# Editing a nanobody against bacterial ferredoxin

The target, bacterial ferredoxin: MPRIPYIETSECMACGTCEVLVPEVFRLDPDKGYAEVINPHGAPEDKIQEAIDSCPAECIHWVEE

The starting nanobody, numbered sequentially along its chain: EVQLLESGGGEVQPGGSLRLSCAASGFTFSQYIMSWYRQAPGKQREWVSTIASDGVVVYAESVKGRFTISRDNAKNTLYLQMSSLRAEDTAVYYCATKLSARFSSDGEPRKRYWGQGTLVTVKP

Here is the predicted structure of the unmutated complex.
Amino acid sequence: MPRIPYIETSECMACGTCEVLVPEVFRLDPDKGYAEVINPHGAPEDKIQEAIDSCPAECIHWVEE
Amino acid sequence: EVQLLESGGGEVQPGGSLRLSCAASGFTFSQYIMSWYRQAPGKQREWVSTIASDGVVVYAESVKGRFTISRDNAKNTLYLQMSSLRAEDTAVYYCATKLSARFSSDGEPRKRYWGQGTLVTVKP
């Protein structure tokens, strides 16, 4: 069952961990002050899960597509 | 059972250095992210640094260039080398991870686990 990461941008603290860990999927735009999903299928789910676990604001969640 | 035990805290002069350790047990250490957090008196716990299972590291801006996170998977130990310490670095430092439900005694999924903390005091 396909699932994709979702970022609650109002909770993002702009730490950059998701972009550093999985730059194929996440991008931190310094002008916006929050991270975005640029390619929801850009990496294996295990790698995306590690970025989710690493988020100190816990603002990244799986959603079903 | 999952255990995280920090050590290495103490008192230090401004500009000084300390190395913190966190001994981990009860889970497959090499497969999970490890993080350091800190909490100063009267403040919220703040994230300091994370090291991924493959060794990729990330730092909070306030510590970048002064702190180095590392891990030794053979010893199940997480480290934080702190240098150029300042008064604002005074805090209780906590080791943390986030694990799958199979390591939880009650089956809770993706639970964050914390150590007891080790106190770092930078003298004025």

Every structure and outcome here is a computational prediction, and none comes from an assay.

## Round 1: K98->S and R110->E

Do K98->S and R110->E together leave the binder's affinity intact?

Prediction: No, affinity drops sharply. In the binder's CDR3, K98 forms a salt bridge with target E58, and R110 with target D53. The variant cannot be placed reliably. Removing two positive charges and adding a negative one probably suits this acidic patch poorly, though neither edit can be blamed alone. The starting design remains the current lead.

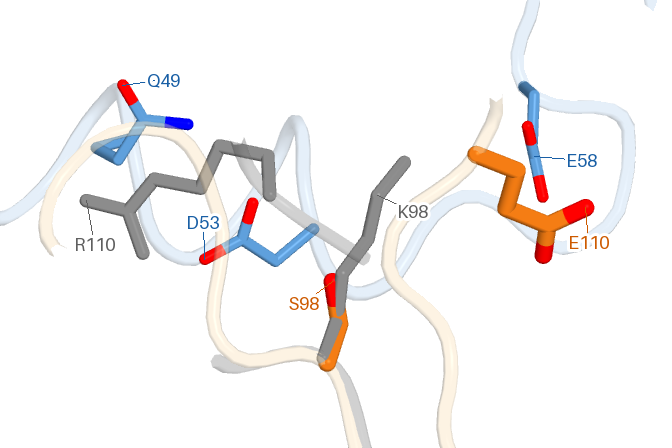
K98->S and R110->E, overlaid on the earlier pose near target Q49, D53 and E58, with old side chains gray, new ones orange and target residues blue. Only one of the repeated predictions is pictured each time, with dashes for its possible hydrogen bonds; the text counts only contacts that most of the models share.

## Round 2: A52->L

Could you say whether A52->L is favourable for binding?

Prediction: No, highly unfavourable. The binder's small A52, in CDR2, rests against target L21. With leucine, no dependable pose emerges, suggesting there is too little room for it.

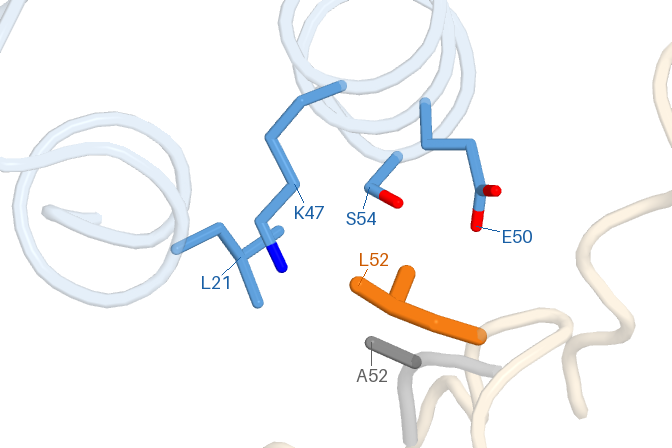
A52->L beside target L21, K47, E50 and S54.

## Round 3: R112->Y

Does R112->Y do anything to binding at all?

Prediction: Yes, it weakens it. R112, in CDR3, pairs with target E58 and hydrogen-bonds to the backbone of target D53 and C55. The variant's placement is uncertain, but a bulky ring may fit this polar site poorly.

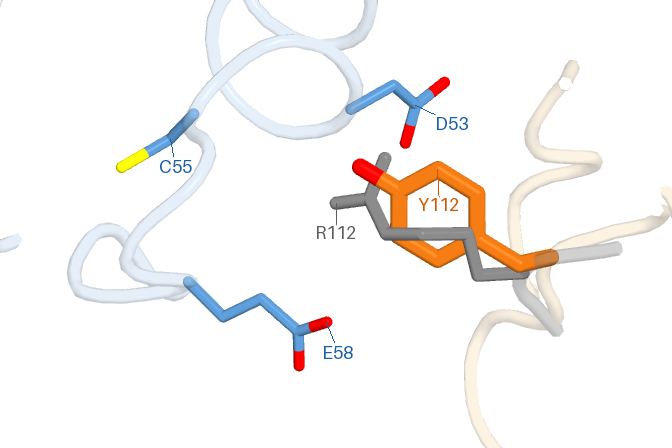
R112->Y beside target D53, C55 and E58.

## Round 4: I33->V

Does the I33->V variant hold onto the target as well as before?

Prediction: Yes, about as well. This CDR1 side chain shifts from target E50 to target S54, while binder W47 loses contact with target T17. A smaller hydrophobic residue seems adequate, but the current lead keeps I33.

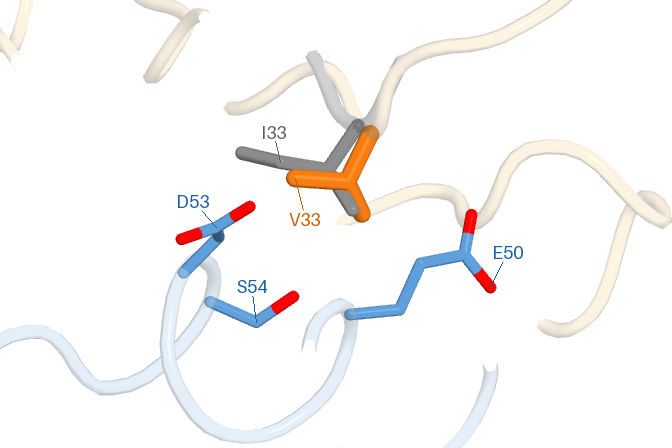
I33->V beside target E50, D53 and S54.

## Round 5: D54->Y

Would you expect the D54->Y variant to keep, gain or lose binding?

Prediction: Likely to gain binding. D54, in CDR2, has no lasting contact. Tyrosine hydrogen-bonds to the backbone of target L21 and lies against target K47 and E50, and binder V58 also gains contact with L21. The ring plausibly adds packing while removing a negative charge near an acidic surface. Y54 is carried forward.

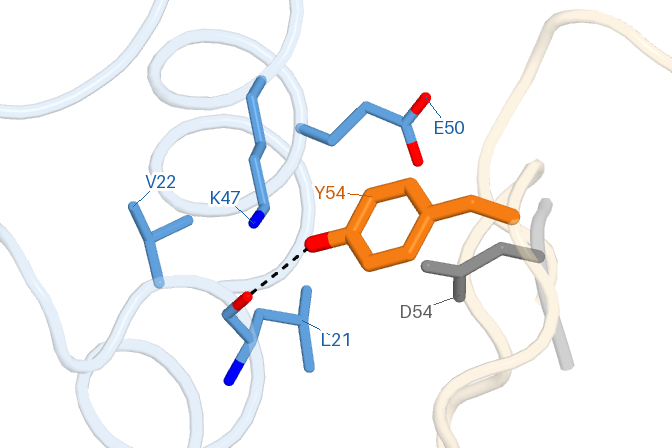
D54->Y beside target L21, V22, K47 and E50.

## Round 6: Y54->N

What does Y54->N mean for binding?

Prediction: Decline. Asparagine keeps none of tyrosine's steady contacts, and binder A52 and V56 lose touch with target L21 and V20, respectively. Being uncharged is apparently not enough to match the ring, so Y54 stays.

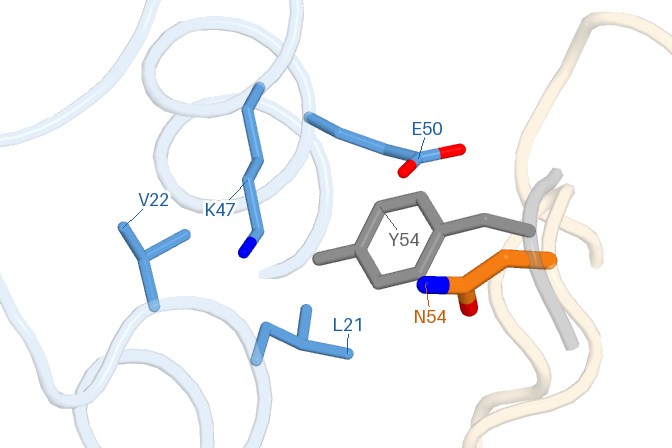
Y54->N beside target L21, V22, K47 and E50.

## Round 7: S53->Y

Does S53->Y leave affinity intact?

Prediction: No, affinity falls steeply. S53, in CDR2, makes two hydrogen bonds with target E50, one involving backbone. The variant has no convincing bound arrangement, perhaps because tyrosine is too large for so close an approach. S53 stays.

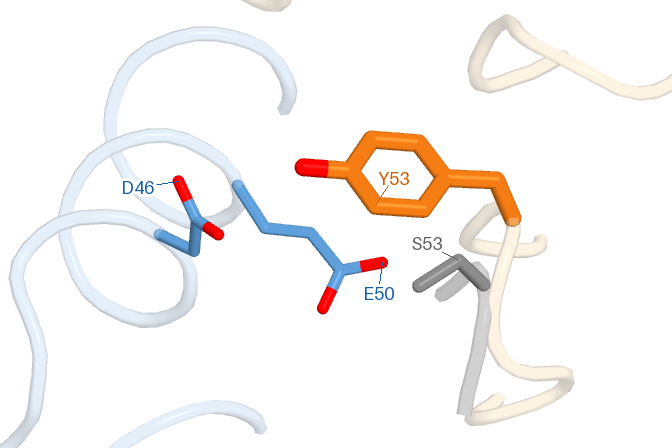
S53->Y beside target D46 and E50.

## Round 8: T50->V

Is T50->V a favourable edit for binding?

Prediction: Yes, favourable. T50, in CDR2, only grazes target S54, whereas valine sits against it. Swapping a hydroxyl for a methyl preserves the size and probably makes the side chain easier to bury. V50 joins the current lead.

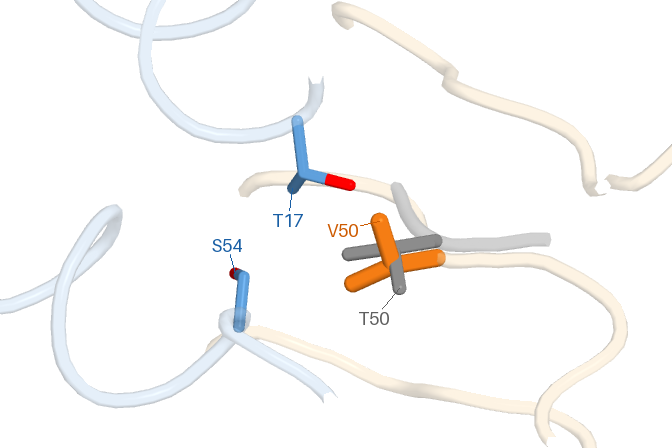
T50->V beside target T17 and S54.

## Round 9: Y54->D

Does Y54->D make any difference to binding?

Prediction: Yes, it weakens it. Restoring aspartate gives up the hydrogen bond to target L21 and the packing against target K47 and E50. It also puts a negative charge near E50, where repulsion is likely. Y54 is retained.

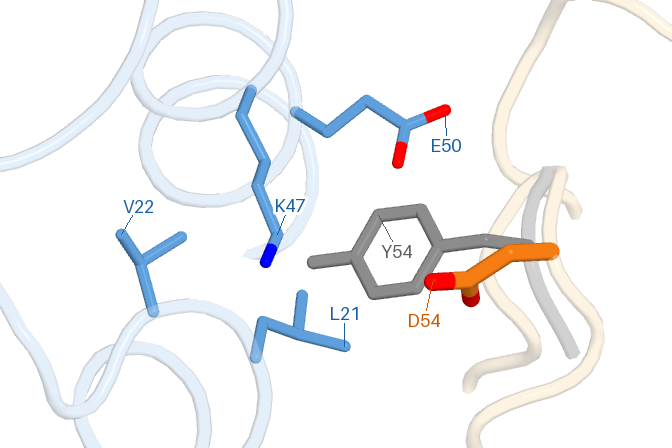
Y54->D beside target L21, V22, K47 and E50.

## Round 10: I33->N

Does the I33->N variant hold on as well as the current lead?

Prediction: No, far less well. Binder I33 now lies against target E50 and D53, while asparagine meets target E50 and S54. These contacts hardly explain so large a loss. Since valine is tolerated, the cost may lie in burying a polar amide. I33 stays.

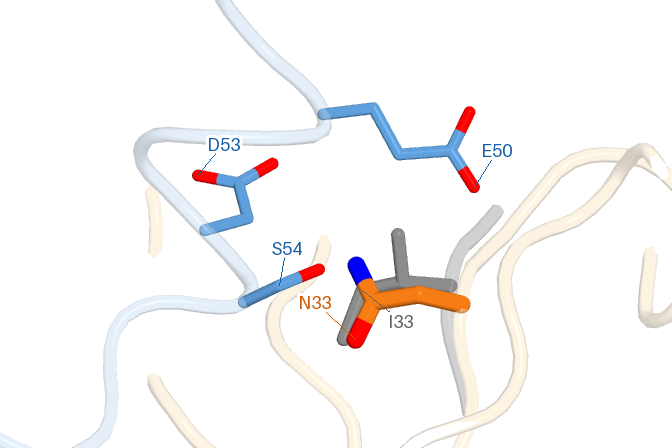
I33->N beside target E50, D53 and S54.

## Round 11: V50->F and S53->H

Should a variant with V50->F and S53->H keep, gain or lose binding?

Prediction: Likely to lose a great deal. Binder V50 contacts target S54, and binder S53 hydrogen-bonds to target E50. With rings at both positions, no trustworthy pose appears. Crowding is plausible, but the two effects cannot be separated. Neither edit is kept.

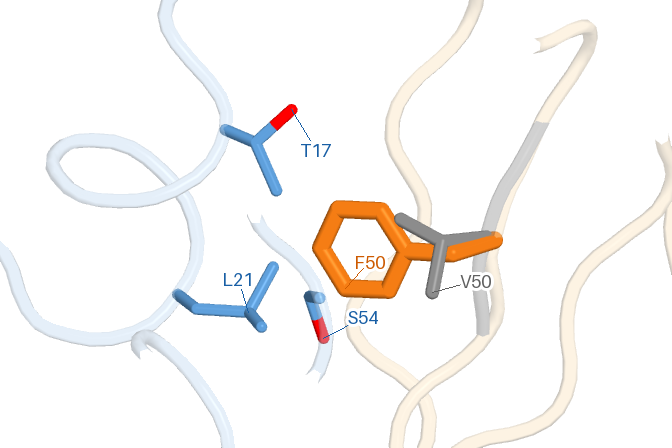
V50->F, overlaid on the earlier pose near target T17, L21 and S54.

## Round 12: R112->N

Which verdict describes the effect of R112->N on binding?

Prediction: Negligible. The binder's arginine forms a salt bridge with target E58 and a hydrogen bond to the backbone of target D53. Asparagine hydrogen-bonds to E58 instead, which may explain why it fares better than tyrosine. The current lead keeps R112.

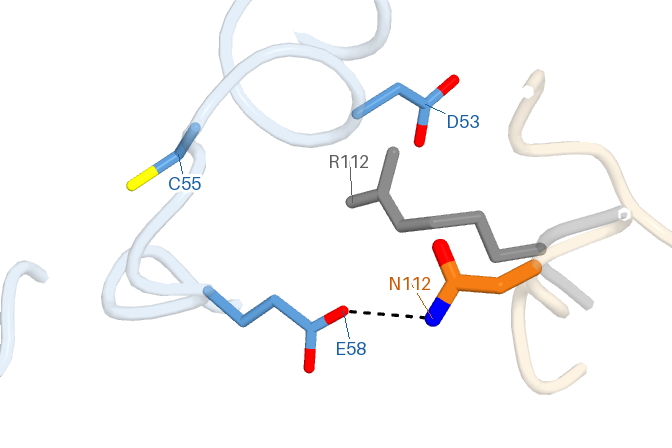
R112->N beside target D53, C55 and E58.

## Round 13: R110->H

Is affinity intact after R110->H?

Prediction: Yes, essentially intact. Binder R110 touches target Q49 and pairs with target D53, while histidine makes no persistent contact. That salt bridge therefore seems dispensable, although R110 stays.

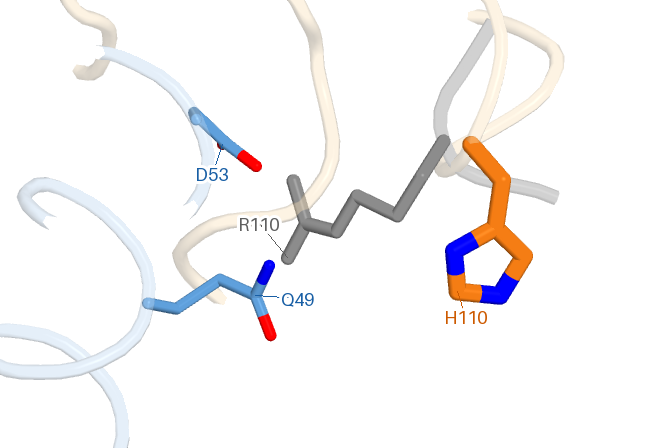
R110->H beside target Q49 and D53.

## Round 14: V50->H

Would you call V50->H favourable for binding?

Prediction: No, strongly unfavourable. Binder V50 fits against target S54, and the histidine variant cannot be positioned with confidence. A larger, more polar side chain probably suits this spot badly, so V50 stays.

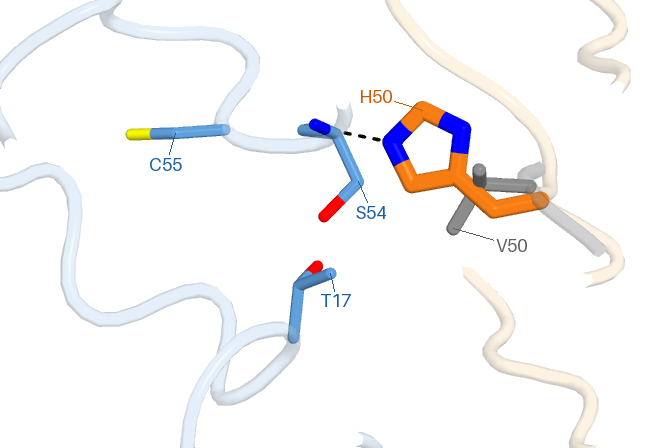
V50->H beside target T17, S54 and C55.

## Round 15: Q31->R

Does Q31->R affect binding at all?

Prediction: Yes, it strengthens it. At this CDR1 position both residues merely brush target E50, so direct contacts do not explain the gain. Longer-range attraction to the acidic target might. R31 is carried forward.

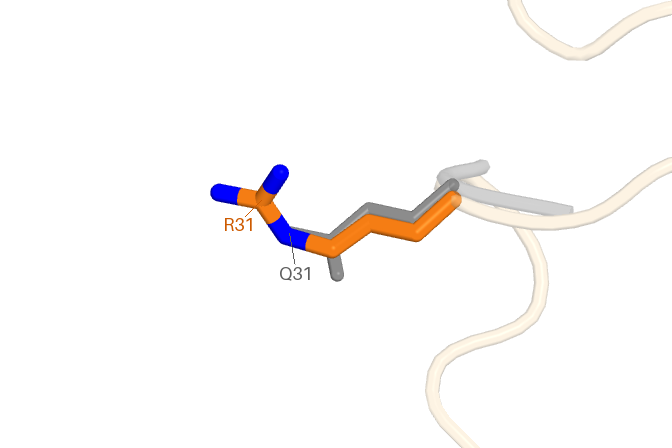
Q31->R, with no target residue near enough to draw.

## Round 16: R31->K and V58->Q

With R31->K and V58->Q, does the binder still hold on as well?

Prediction: Yes, and even better. Binder K31 keeps the positive charge and still only skims target E50. In CDR2, V58 contacts target T17 and V20, whereas glutamine keeps T17 and hydrogen-bonds to the backbone of target C15. That bond may help, but neither edit is tested alone. Both are kept.

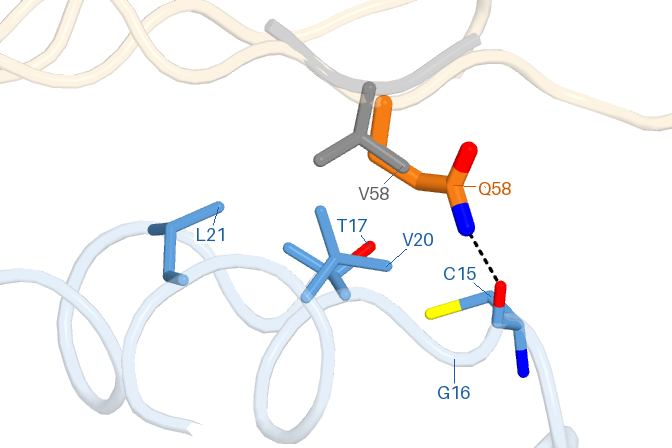
V58->Q beside target C15, G16, T17, V20 and L21.

## The design with Q31->K, T50->V, D54->Y and V58->Q

The best design of the series, predicted to bind far better than the start: EVQLLESGGGEVQPGGSLRLSCAASGFTFSKYIMSWYRQAPGKQREWVSVIASYGVVQYAESVKGRFTISRDNAKNTLYLQMSSLRAEDTAVYYCATKLSARFSSDGEPRKRYWGQGTLVTVKP

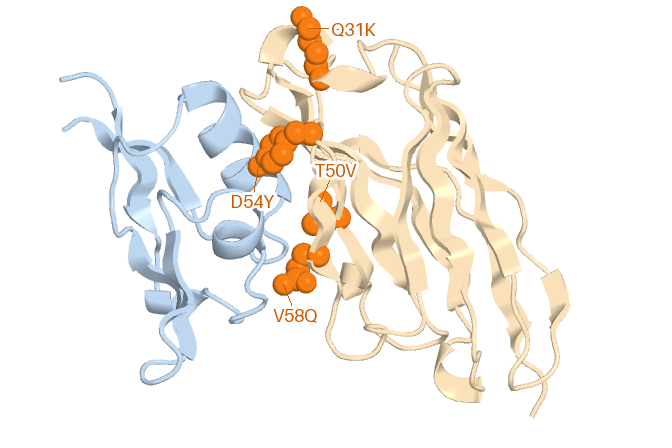
The final complex, with the target pale blue, the binder pale orange and side chains that differ from the start as orange spheres.

So what does this target want from a binder? The predictions favour a closely fitted CDR2: compact, nonpolar V50 against target S54, small A52 against target L21, and S53 hydrogen-bonded to target E50. Every variant that enlarges these three fares much worse. Binder position 54, by contrast, favours tyrosine over aspartate or asparagine, and glutamine at 58 can reach the target's backbone.

In CDR1, the predictions favour a hydrophobic residue at 33 and a positive one at 31. In CDR3, K98, R110 and R112 face the target's acidic D53 and E58, although histidine at 110 or asparagine at 112 serves about as well.

In the binder, they argue against bulk at 50, 52 and 53, asparagine at 33, aspartate at 54, tyrosine at 112, and removing the charge at 98 while reversing it at 110.